Editing a minibinder against a nucleotidyltransferase domain-containing protein

The target is a nucleotidyltransferase domain-containing protein.

Target sequence: MAGRSARSRLDPVVVDFARRLAGALRLERLILFGSRARGDHLLTSDYDFIIVSPDFEGQPFVQRGLALYDLWEGDAEFDALCYTPAEFERKRRQLGIVQSAVNEGIEVELDRGQRHNRP

Starting binder: MKKEEIYKKAKKIYIKGKKLGYSRAFIEALIIKELSDEYRGPAKQVARNFVIADKDIDFLKEFKEDQ

Predicted complex (target, then binder):
């Protein structure tokens, strides 16, 4: 069953994006979906992501992904649907794009465990 | 920095297009057309996100009437 993590099949640009996101916000989930997750993409296809973070609280939905554009280094473009954890949990229980992404997408593996300032 | 400007411009286009009776797909294309010269990738993302938000009851309040 897809959606847990898929370690070595990920495009390096996706791995880099995950690292940069985790450095910029409290990243809880990152899910690649769409043609890039299925493998039936064109070279010019966008990367489609679900991004989950409590830091999106209070921001208009449309505005959330704009702040992340400086972190993306890919040649093709990306589209991000950015949700708080509460929004994500509601959406994953409904038929729609989030549920499809959870069921069919690739959950990008985040660094296990939080980095501590005092290791 | 220009993220708030992109958002504001795209929102104006979206709301105006809705008032004129344009389809969501047409308004998406219009936002991309109008904003891509300066903003390119962000213009596409914003346009798609407005269409998605317009279809999602959780987010309709953010932009529909007077905000």
């Amino acid at each position: 069953m897809a959606g847990r993590s898929a370690r070595s099949r990920l495009d390096p640009v996706v791995v880099d994006f995950a690292r940069r996101l985790a450095g910029a916000l409290r990243l809880e989930r990152l899910i690649l979906f769409g043609s890039r997750a299925r493998g039936d993409h064109l070279l010019t296809s966008d990367y489609d992501f679900i991004i989950v973070s409590p830091d999106f609280e209070g921001q208009p939905f449309v505005q959330r992904g704009l702040a992340l554009y400086d972190l993306w280094e890919g040649d093709a473009e990306f589209d991000a649907l950015c949700y708080t954890p509460a929004e994500f949990e509601r959406k994953r229980r409904q038929l729609g794009i989030v549920q499809s992404a959870v069921n069919e997408g690739i959950e990008v593996e985040l660094d296990r465990g939080q980095r501590h300032n005092r290791p | 920095m220009k993220k708030e400007e992109i958002y504001k411009k795209a929102k104006k286009i979206y709301i105006k297009g809705k008032k004129l009776g344009y389809s969501r797909a047409f308004i998406e294309a219009l936002i991309i057309k109008e904003l891509s010269d300066e903003y390119r990738g962000p213009a596409k993302q914003v346009a798609r996100n407005f269409v998605i938000a317009d279809k999602d009851i959780d987010f309709l309040k953010e932009f529909k009437e007077d905000q």

Every structure and outcome here is a computed prediction, and none comes from an experiment.

1. The binder takes leucine in place of Ile6, which rests on the target's Leu66, and histidine in place of Arg48, which forms salt bridges with the target's Asp48 and Asp79. What is this likely to do to binding? Result: it is predicted to enhance it, and both edits carry forward. Leu6 keeps the Leu66 contact, while His48 hydrogen-bonds to Asp79. A compact polar partner may suit that aspartate, though either edit could be responsible.

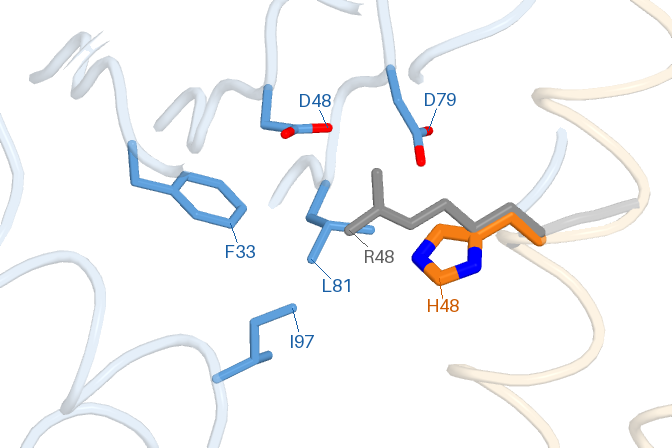
Histidine in place of Arg48 near the target's Asp48 and Asp79, with the old side chain gray, the new one orange and target residues blue. Dashes in these pictures mark polar contacts in a single prediction; the text follows the consensus of the predictions, so the two can differ.

2. How would binding shift with leucine in place of Lys3 and asparagine in place of Ile52? Lys3 touches the target's Leu66 and pairs with its Asp70, while Ile52 lies against its Phe61. Result: predicted binding weakens sharply, and no reliable bound arrangement emerges. Losing a salt bridge and making a hydrophobic contact polar could each contribute.

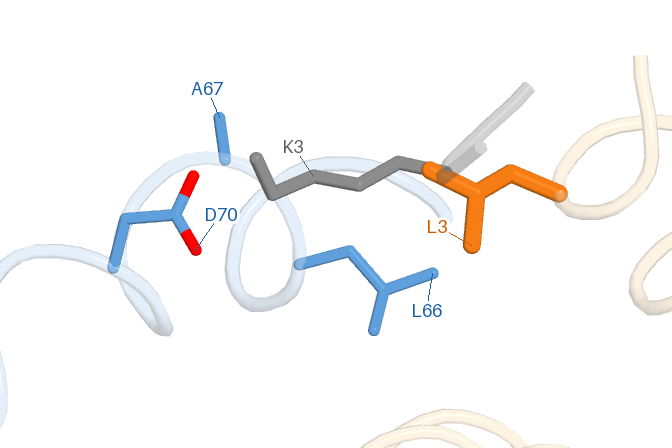
Leucine in place of Lys3, beside the target's Leu66, Ala67 and Asp70.

3. Next come alanine in place of Lys3, the partner of the target's Asp70, and leucine in place of both Asn49 and Phe50. These last two touch the target's Val62, and Asn49 also meets its Phe61 and hydrogen-bonds to Asp79 and the Ala80 backbone. Does affinity gain? Result: no, predicted affinity falls. Both leucines still reach Val62, but the salt bridge and Asn49's hydrogen bonds disappear, perhaps with too little new packing to compensate.

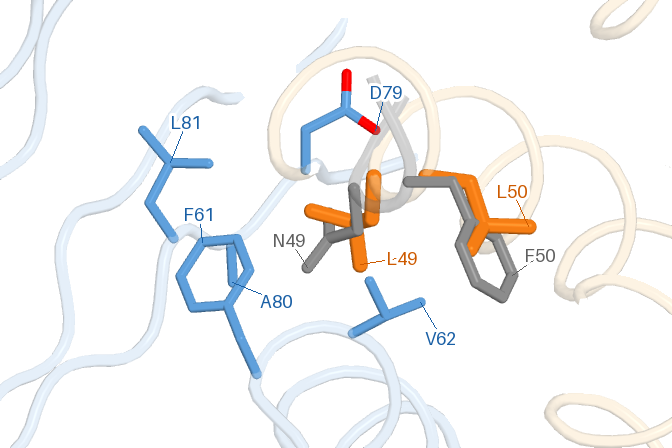
Leucines in place of Asn49 and Phe50, near the target's Phe61, Val62 and Ala80.

4. Does binding get better or worse with asparagine in place of Tyr7, methionine in place of Gly41 and isoleucine in place of Asn49? On the target, Tyr7 covers Val62 and Gln63, Gly41 grazes Tyr69 and Glu77, and Asn49 bonds to Asp79 and Ala80. Result: much worse, the prediction says, with no dependable placement of the binder. Crowding at position 41 is one possible cause, alongside the lost aromatic ring and hydrogen bonds.

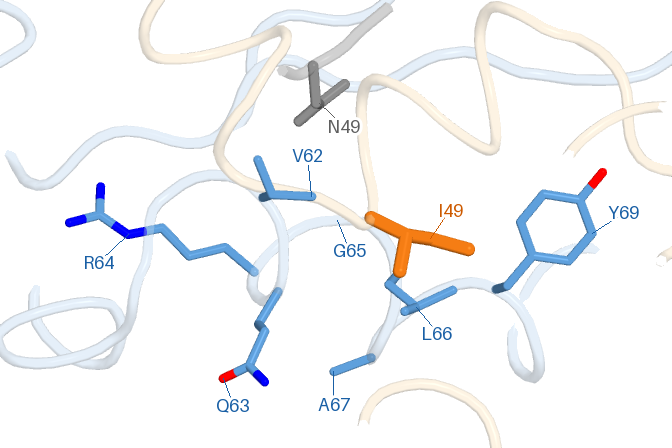
Isoleucine in place of Asn49, overlaid on the earlier design's pose near the target's Val62, Gly65 and Leu66.

5. Do arginine in place of Lys44, which pairs with the target's Asp46, and asparagine in place of Ile52, which touches its Phe61, weaken or strengthen the association? Result: they greatly weaken the modelled association. Arg44 adds salt bridges to the target's Glu77 and Asp79, yet Asn52 sits against Phe61 and Leu81. A polar amide on that hydrophobic patch is the likelier culprit.

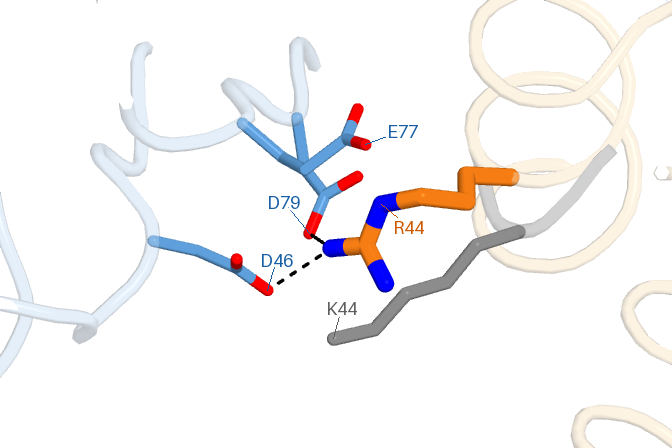
Arginine in place of Lys44, with the target's Asp46, Glu77 and Asp79.

6. What is threonine in place of Asn49, the hydrogen-bonding partner of the target's Asp79 and Ala80, likely to do? Result: it is expected to diminish binding. Thr49 still touches the target's Phe61 and Val62 but loses those bonds, and the binder's Gln45 lets go of the target's Gly65 backbone. Threonine seems too short to replace the polar links with useful packing.

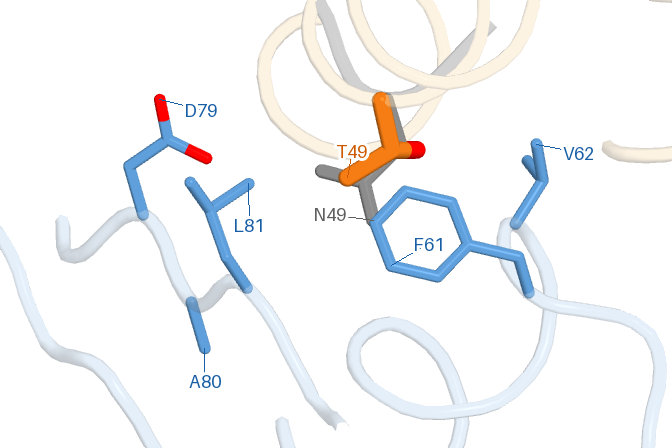
Threonine in place of Asn49, near the target's Phe61, Val62, Asp79 and Ala80.

7. How would binding shift with glutamine in place of Lys3, aspartate in place of Glu4 and tyrosine in place of Leu6? Lys3 pairs with the target's Asp70, Glu4 has no lasting contact, and Leu6 leans on the target's Leu66. Result: it is predicted to weaken. Asp4 gains a hydrogen bond to the target's Gln63, but the salt bridge goes and Tyr6 only skims Leu66. The losses apparently outweigh the gain.

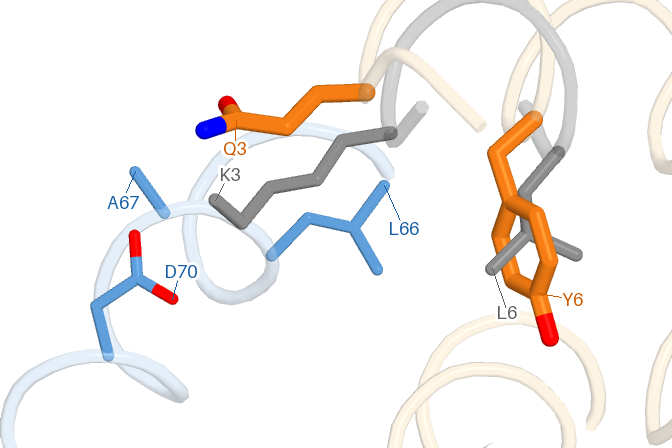
Glutamine in place of Lys3 and tyrosine in place of Leu6, by the target's Leu66 and Asp70.

8. Do aspartate in place of Asn49 and methionine in place of Glu62 raise affinity? Asn49 bonds to the target's Asp79 and Ala80, while Glu62 lies over its Pro60 and Phe61 and bonds to the Phe61 backbone. Result: no, computed affinity drops steeply. Asp49 brings a negative charge close to Asp79, and Met62 touches only the target's Val62. Repulsion and lost hydrogen bonds probably both matter.

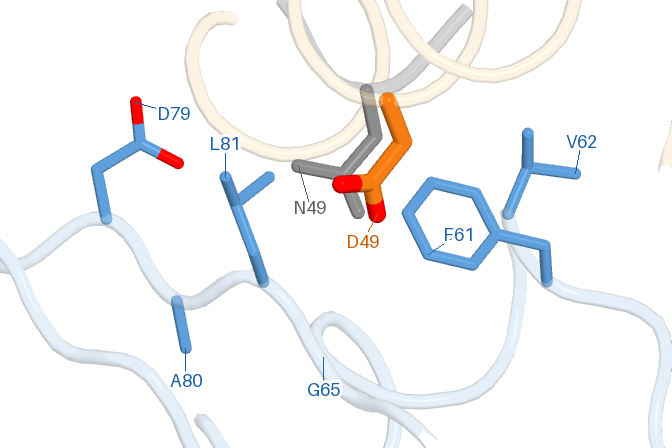
Aspartate in place of Asn49, near the target's Phe61, Val62 and Asp79.

9. Is binding better or worse with lysine in place of both Asp58 and Glu62? Asp58 pairs with the target's Arg90 and Lys91, and Glu62 bonds to its Phe61 backbone. Result: far worse in the model, which finds no convincing complex. Lys58 would face like charges, and Lys62 could not accept a hydrogen bond as glutamate can.

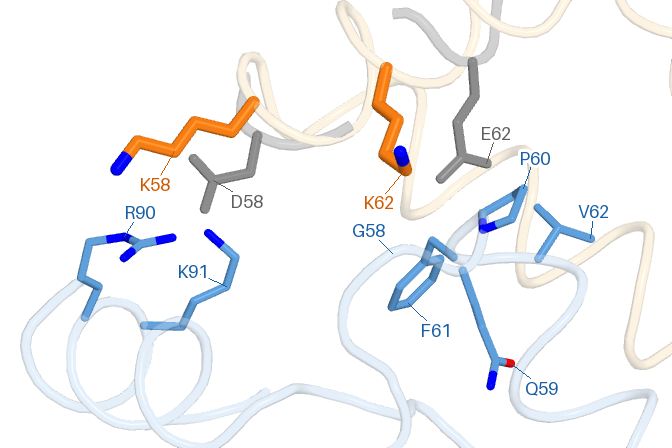
Lysines in place of Asp58 and Glu62, overlaid on the earlier pose near the target's Phe61, Arg90 and Lys91.

10. The binder's Gln45 hydrogen-bonds to the target's backbone at Gly65 and Ala80 and touches Tyr69, Phe78 and Asp79. Does leucine in place of Gln45 weaken or strengthen the association? Result: it strengthens the predicted association and joins the running best. Leu45 nestles against the target's Gly65, Leu66, Tyr69 and Phe78. In this largely nonpolar pocket, burying a hydrophobic side chain appears to be worth more than the hydrogen bonds.

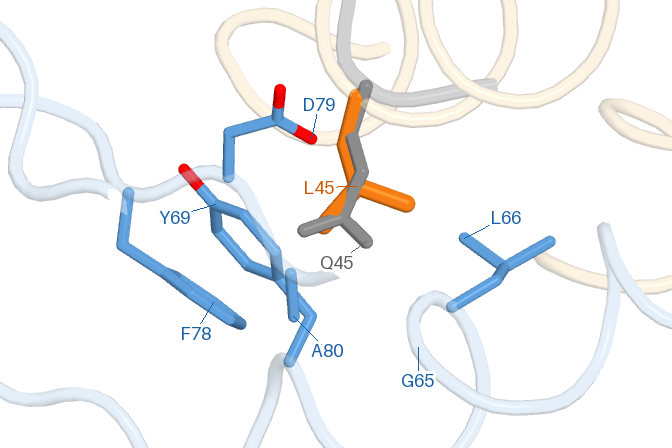
Leucine in place of Gln45, among the target's Gly65, Leu66, Tyr69 and Phe78.

11. What are valine in place of Arg40, lysine in place of Leu45 and arginine in place of Ala53 likely to do? Arg40 brushes the target's Glu77, Leu45 fills the pocket by its Tyr69, and Ala53 touches its Phe61. Result: they are predicted to diminish binding severely, leaving no trustworthy bound structure. Charges at two hydrophobic contacts are a plausible cause.

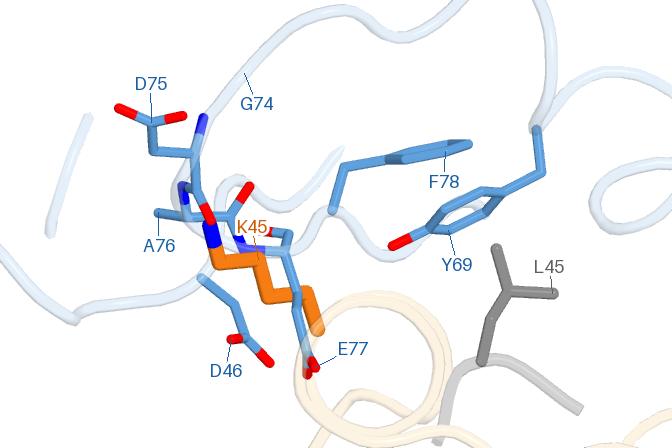
Lysine in place of Leu45, overlaid on the earlier pose near the target's Tyr69, Glu77 and Phe78.

12. How would binding shift with arginine in place of Lys44, leucine in place of Asn49 and valine in place of Phe63? Lys44 pairs with the target's Asp46, Asn49 bonds to its Asp79 and Ala80, and Phe63 has no stable contact. Result: modelled binding strengthens, and all three edits are kept. Arg44 holds Asp46 and leans on the target's Glu77, while Val63 stays clear. Leu49 covers the target's Phe61, Val62 and Gly65, as Leu45 gives up Gly65, Leu66 and Phe78. Leu49 may fare better than in round 3 because its neighbour at 45 is now hydrophobic, but no edit is isolated.

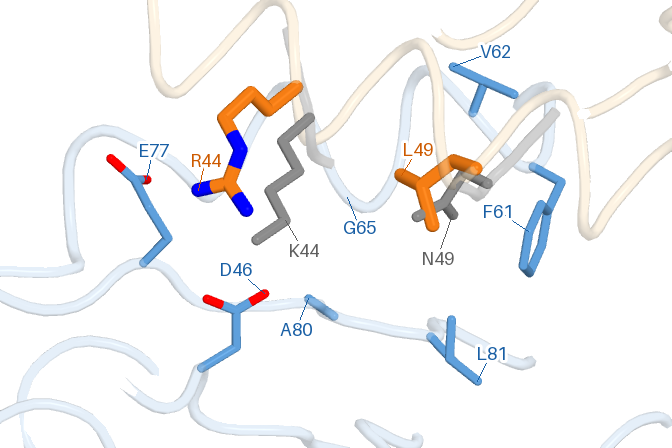
Leucine in place of Asn49 and arginine in place of Lys44, near the target's Asp46, Phe61, Val62 and Glu77.

13. Do leucine in place of Lys3, alanine in place of Lys33 and histidine in place of Gly41 improve affinity? Lys3 pairs with the target's Asp70, Lys33 is off the interface, and Gly41 just reaches the target's Tyr69 and Glu77. Result: no, expected affinity falls a long way, and the binder's position becomes uncertain. The missing salt bridge or the bulk at 41 could be responsible.

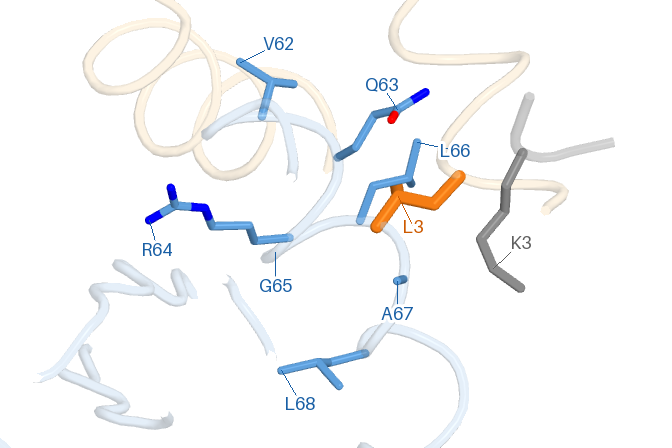
Leucine in place of Lys3, overlaid on the earlier pose near the target's Leu66 and Ala67.

14. Is binding better or worse with isoleucine in place of Leu6, valine in place of Ile32 and glutamate in place of Tyr39? Only Leu6 steadily touches the target, at Leu66. Result: worse, by prediction. None of the new residues holds a contact, and the binder's Leu45 slips off the target's Tyr69. Isoleucine reaches Leu66 in the starting design, so the other edits may be disturbing the binder's shape.

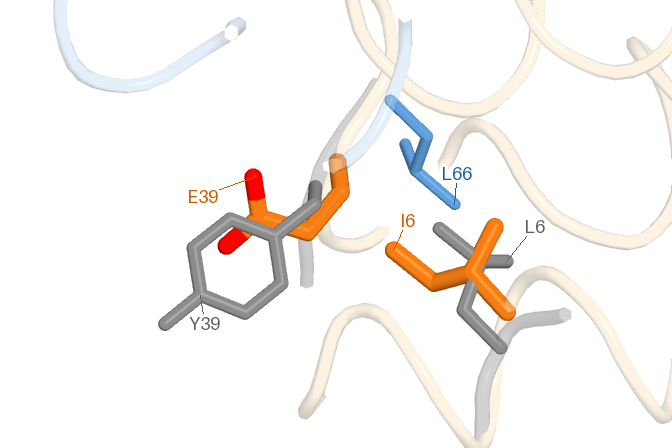
Isoleucine in place of Leu6 and glutamate in place of Tyr39, with the target's Leu66.

15. Do isoleucine in place of Leu6, against the target's Leu66, and asparagine in place of Ile52, against its Phe61 and Leu81, weaken or strengthen the association? Result: they weaken the computed association greatly. Ile6 keeps its contact, but Asn52 trades the hydrophobic patch for a hydrogen bond to the target's Asp79. Every variant with Asn52 fares far worse, which implicates it, although it never appears alone.

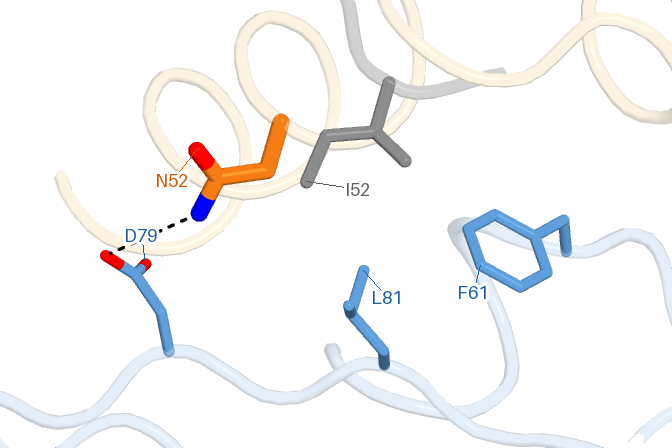
Asparagine in place of Ile52, near the target's Phe61, Asp79 and Leu81.

16. What is histidine in place of Gly41, which lightly touches the target's Tyr69 and Glu77, likely to do alone? Result: it is predicted to diminish binding drastically, and no credible complex forms. There is probably no room for a large side chain here, which could also account for rounds 4 and 13.

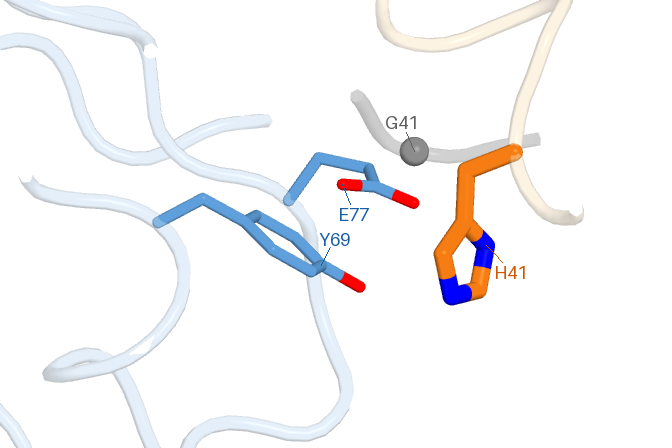
Histidine in place of Gly41, beside the target's Tyr69 and Glu77.

17. How would binding shift with proline in place of Arg40, which now has no persistent target contact? Result: it is expected to weaken. Pro40 makes no contact either, and the changes elsewhere are mixed: the binder's Leu45 regains the target's Phe78, while Val46 loses Val62 and Leu49 loses Phe61. The contacts offer no clear explanation.

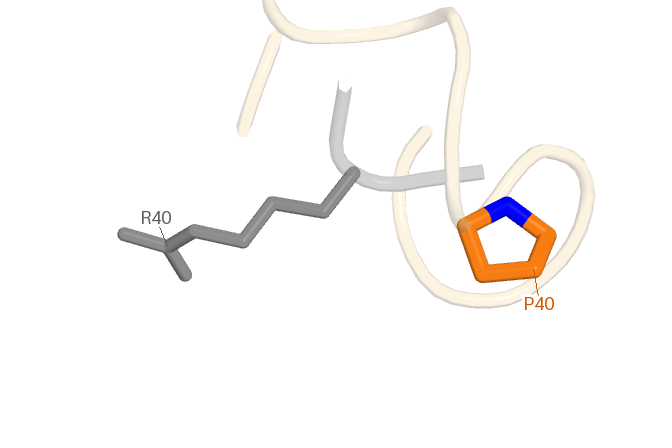
Proline in place of Arg40, with no target residue close enough to draw.

The best design overall comes from round 12. It carries Leu6, Arg44, Leu45, His48, Leu49 and Val63, has a confidently modelled interface, and is predicted to bind far better than the start.

Final binder: MKKEELYKKAKKIYIKGKKLGYSRAFIEALIIKELSDEYRGPARLVAHLFVIADKDIDFLKEVKEDQ

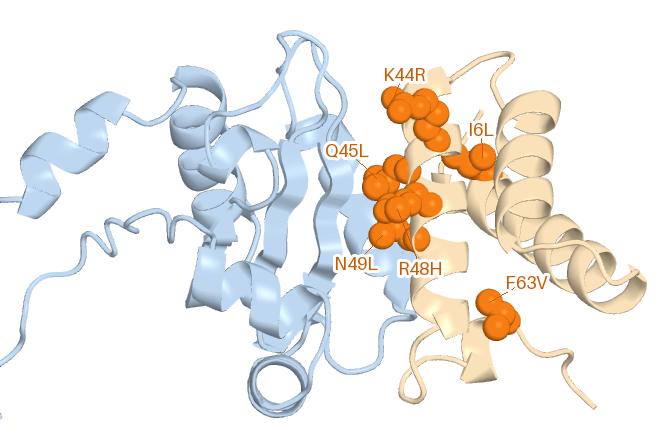
The final complex, with the target pale blue, the binder pale orange and side chains that differ from the start as orange spheres.

The predictions favor a hydrophobic centre on the binder's third helix: leucine at 45 against the target's Tyr69, and Val46, Leu49, Phe50 and Ile52 over its Phe61, Val62, Leu66 and Leu81. The binder's Leu6, Tyr7 and Phe59 extend that packing.

Around the edge, they favor complementary charges: the binder's Lys3 for the target's Asp70, a basic residue at 44 for Asp46, and the binder's Asp56 and Asp58 for the basic patch of Arg90 and Lys91. The binder's His48 sits on the target's Asp79, and its Glu62 holds the backbone at Phe61 and Val62.

Edits tested alone argue for keeping glycine at 41 and avoiding proline at 40 or threonine at 49. Combined edits suggest, less firmly, avoiding asparagine at 52, a negative charge at 49, positive charges at 45, 53, 58 or 62, and the loss of Lys3.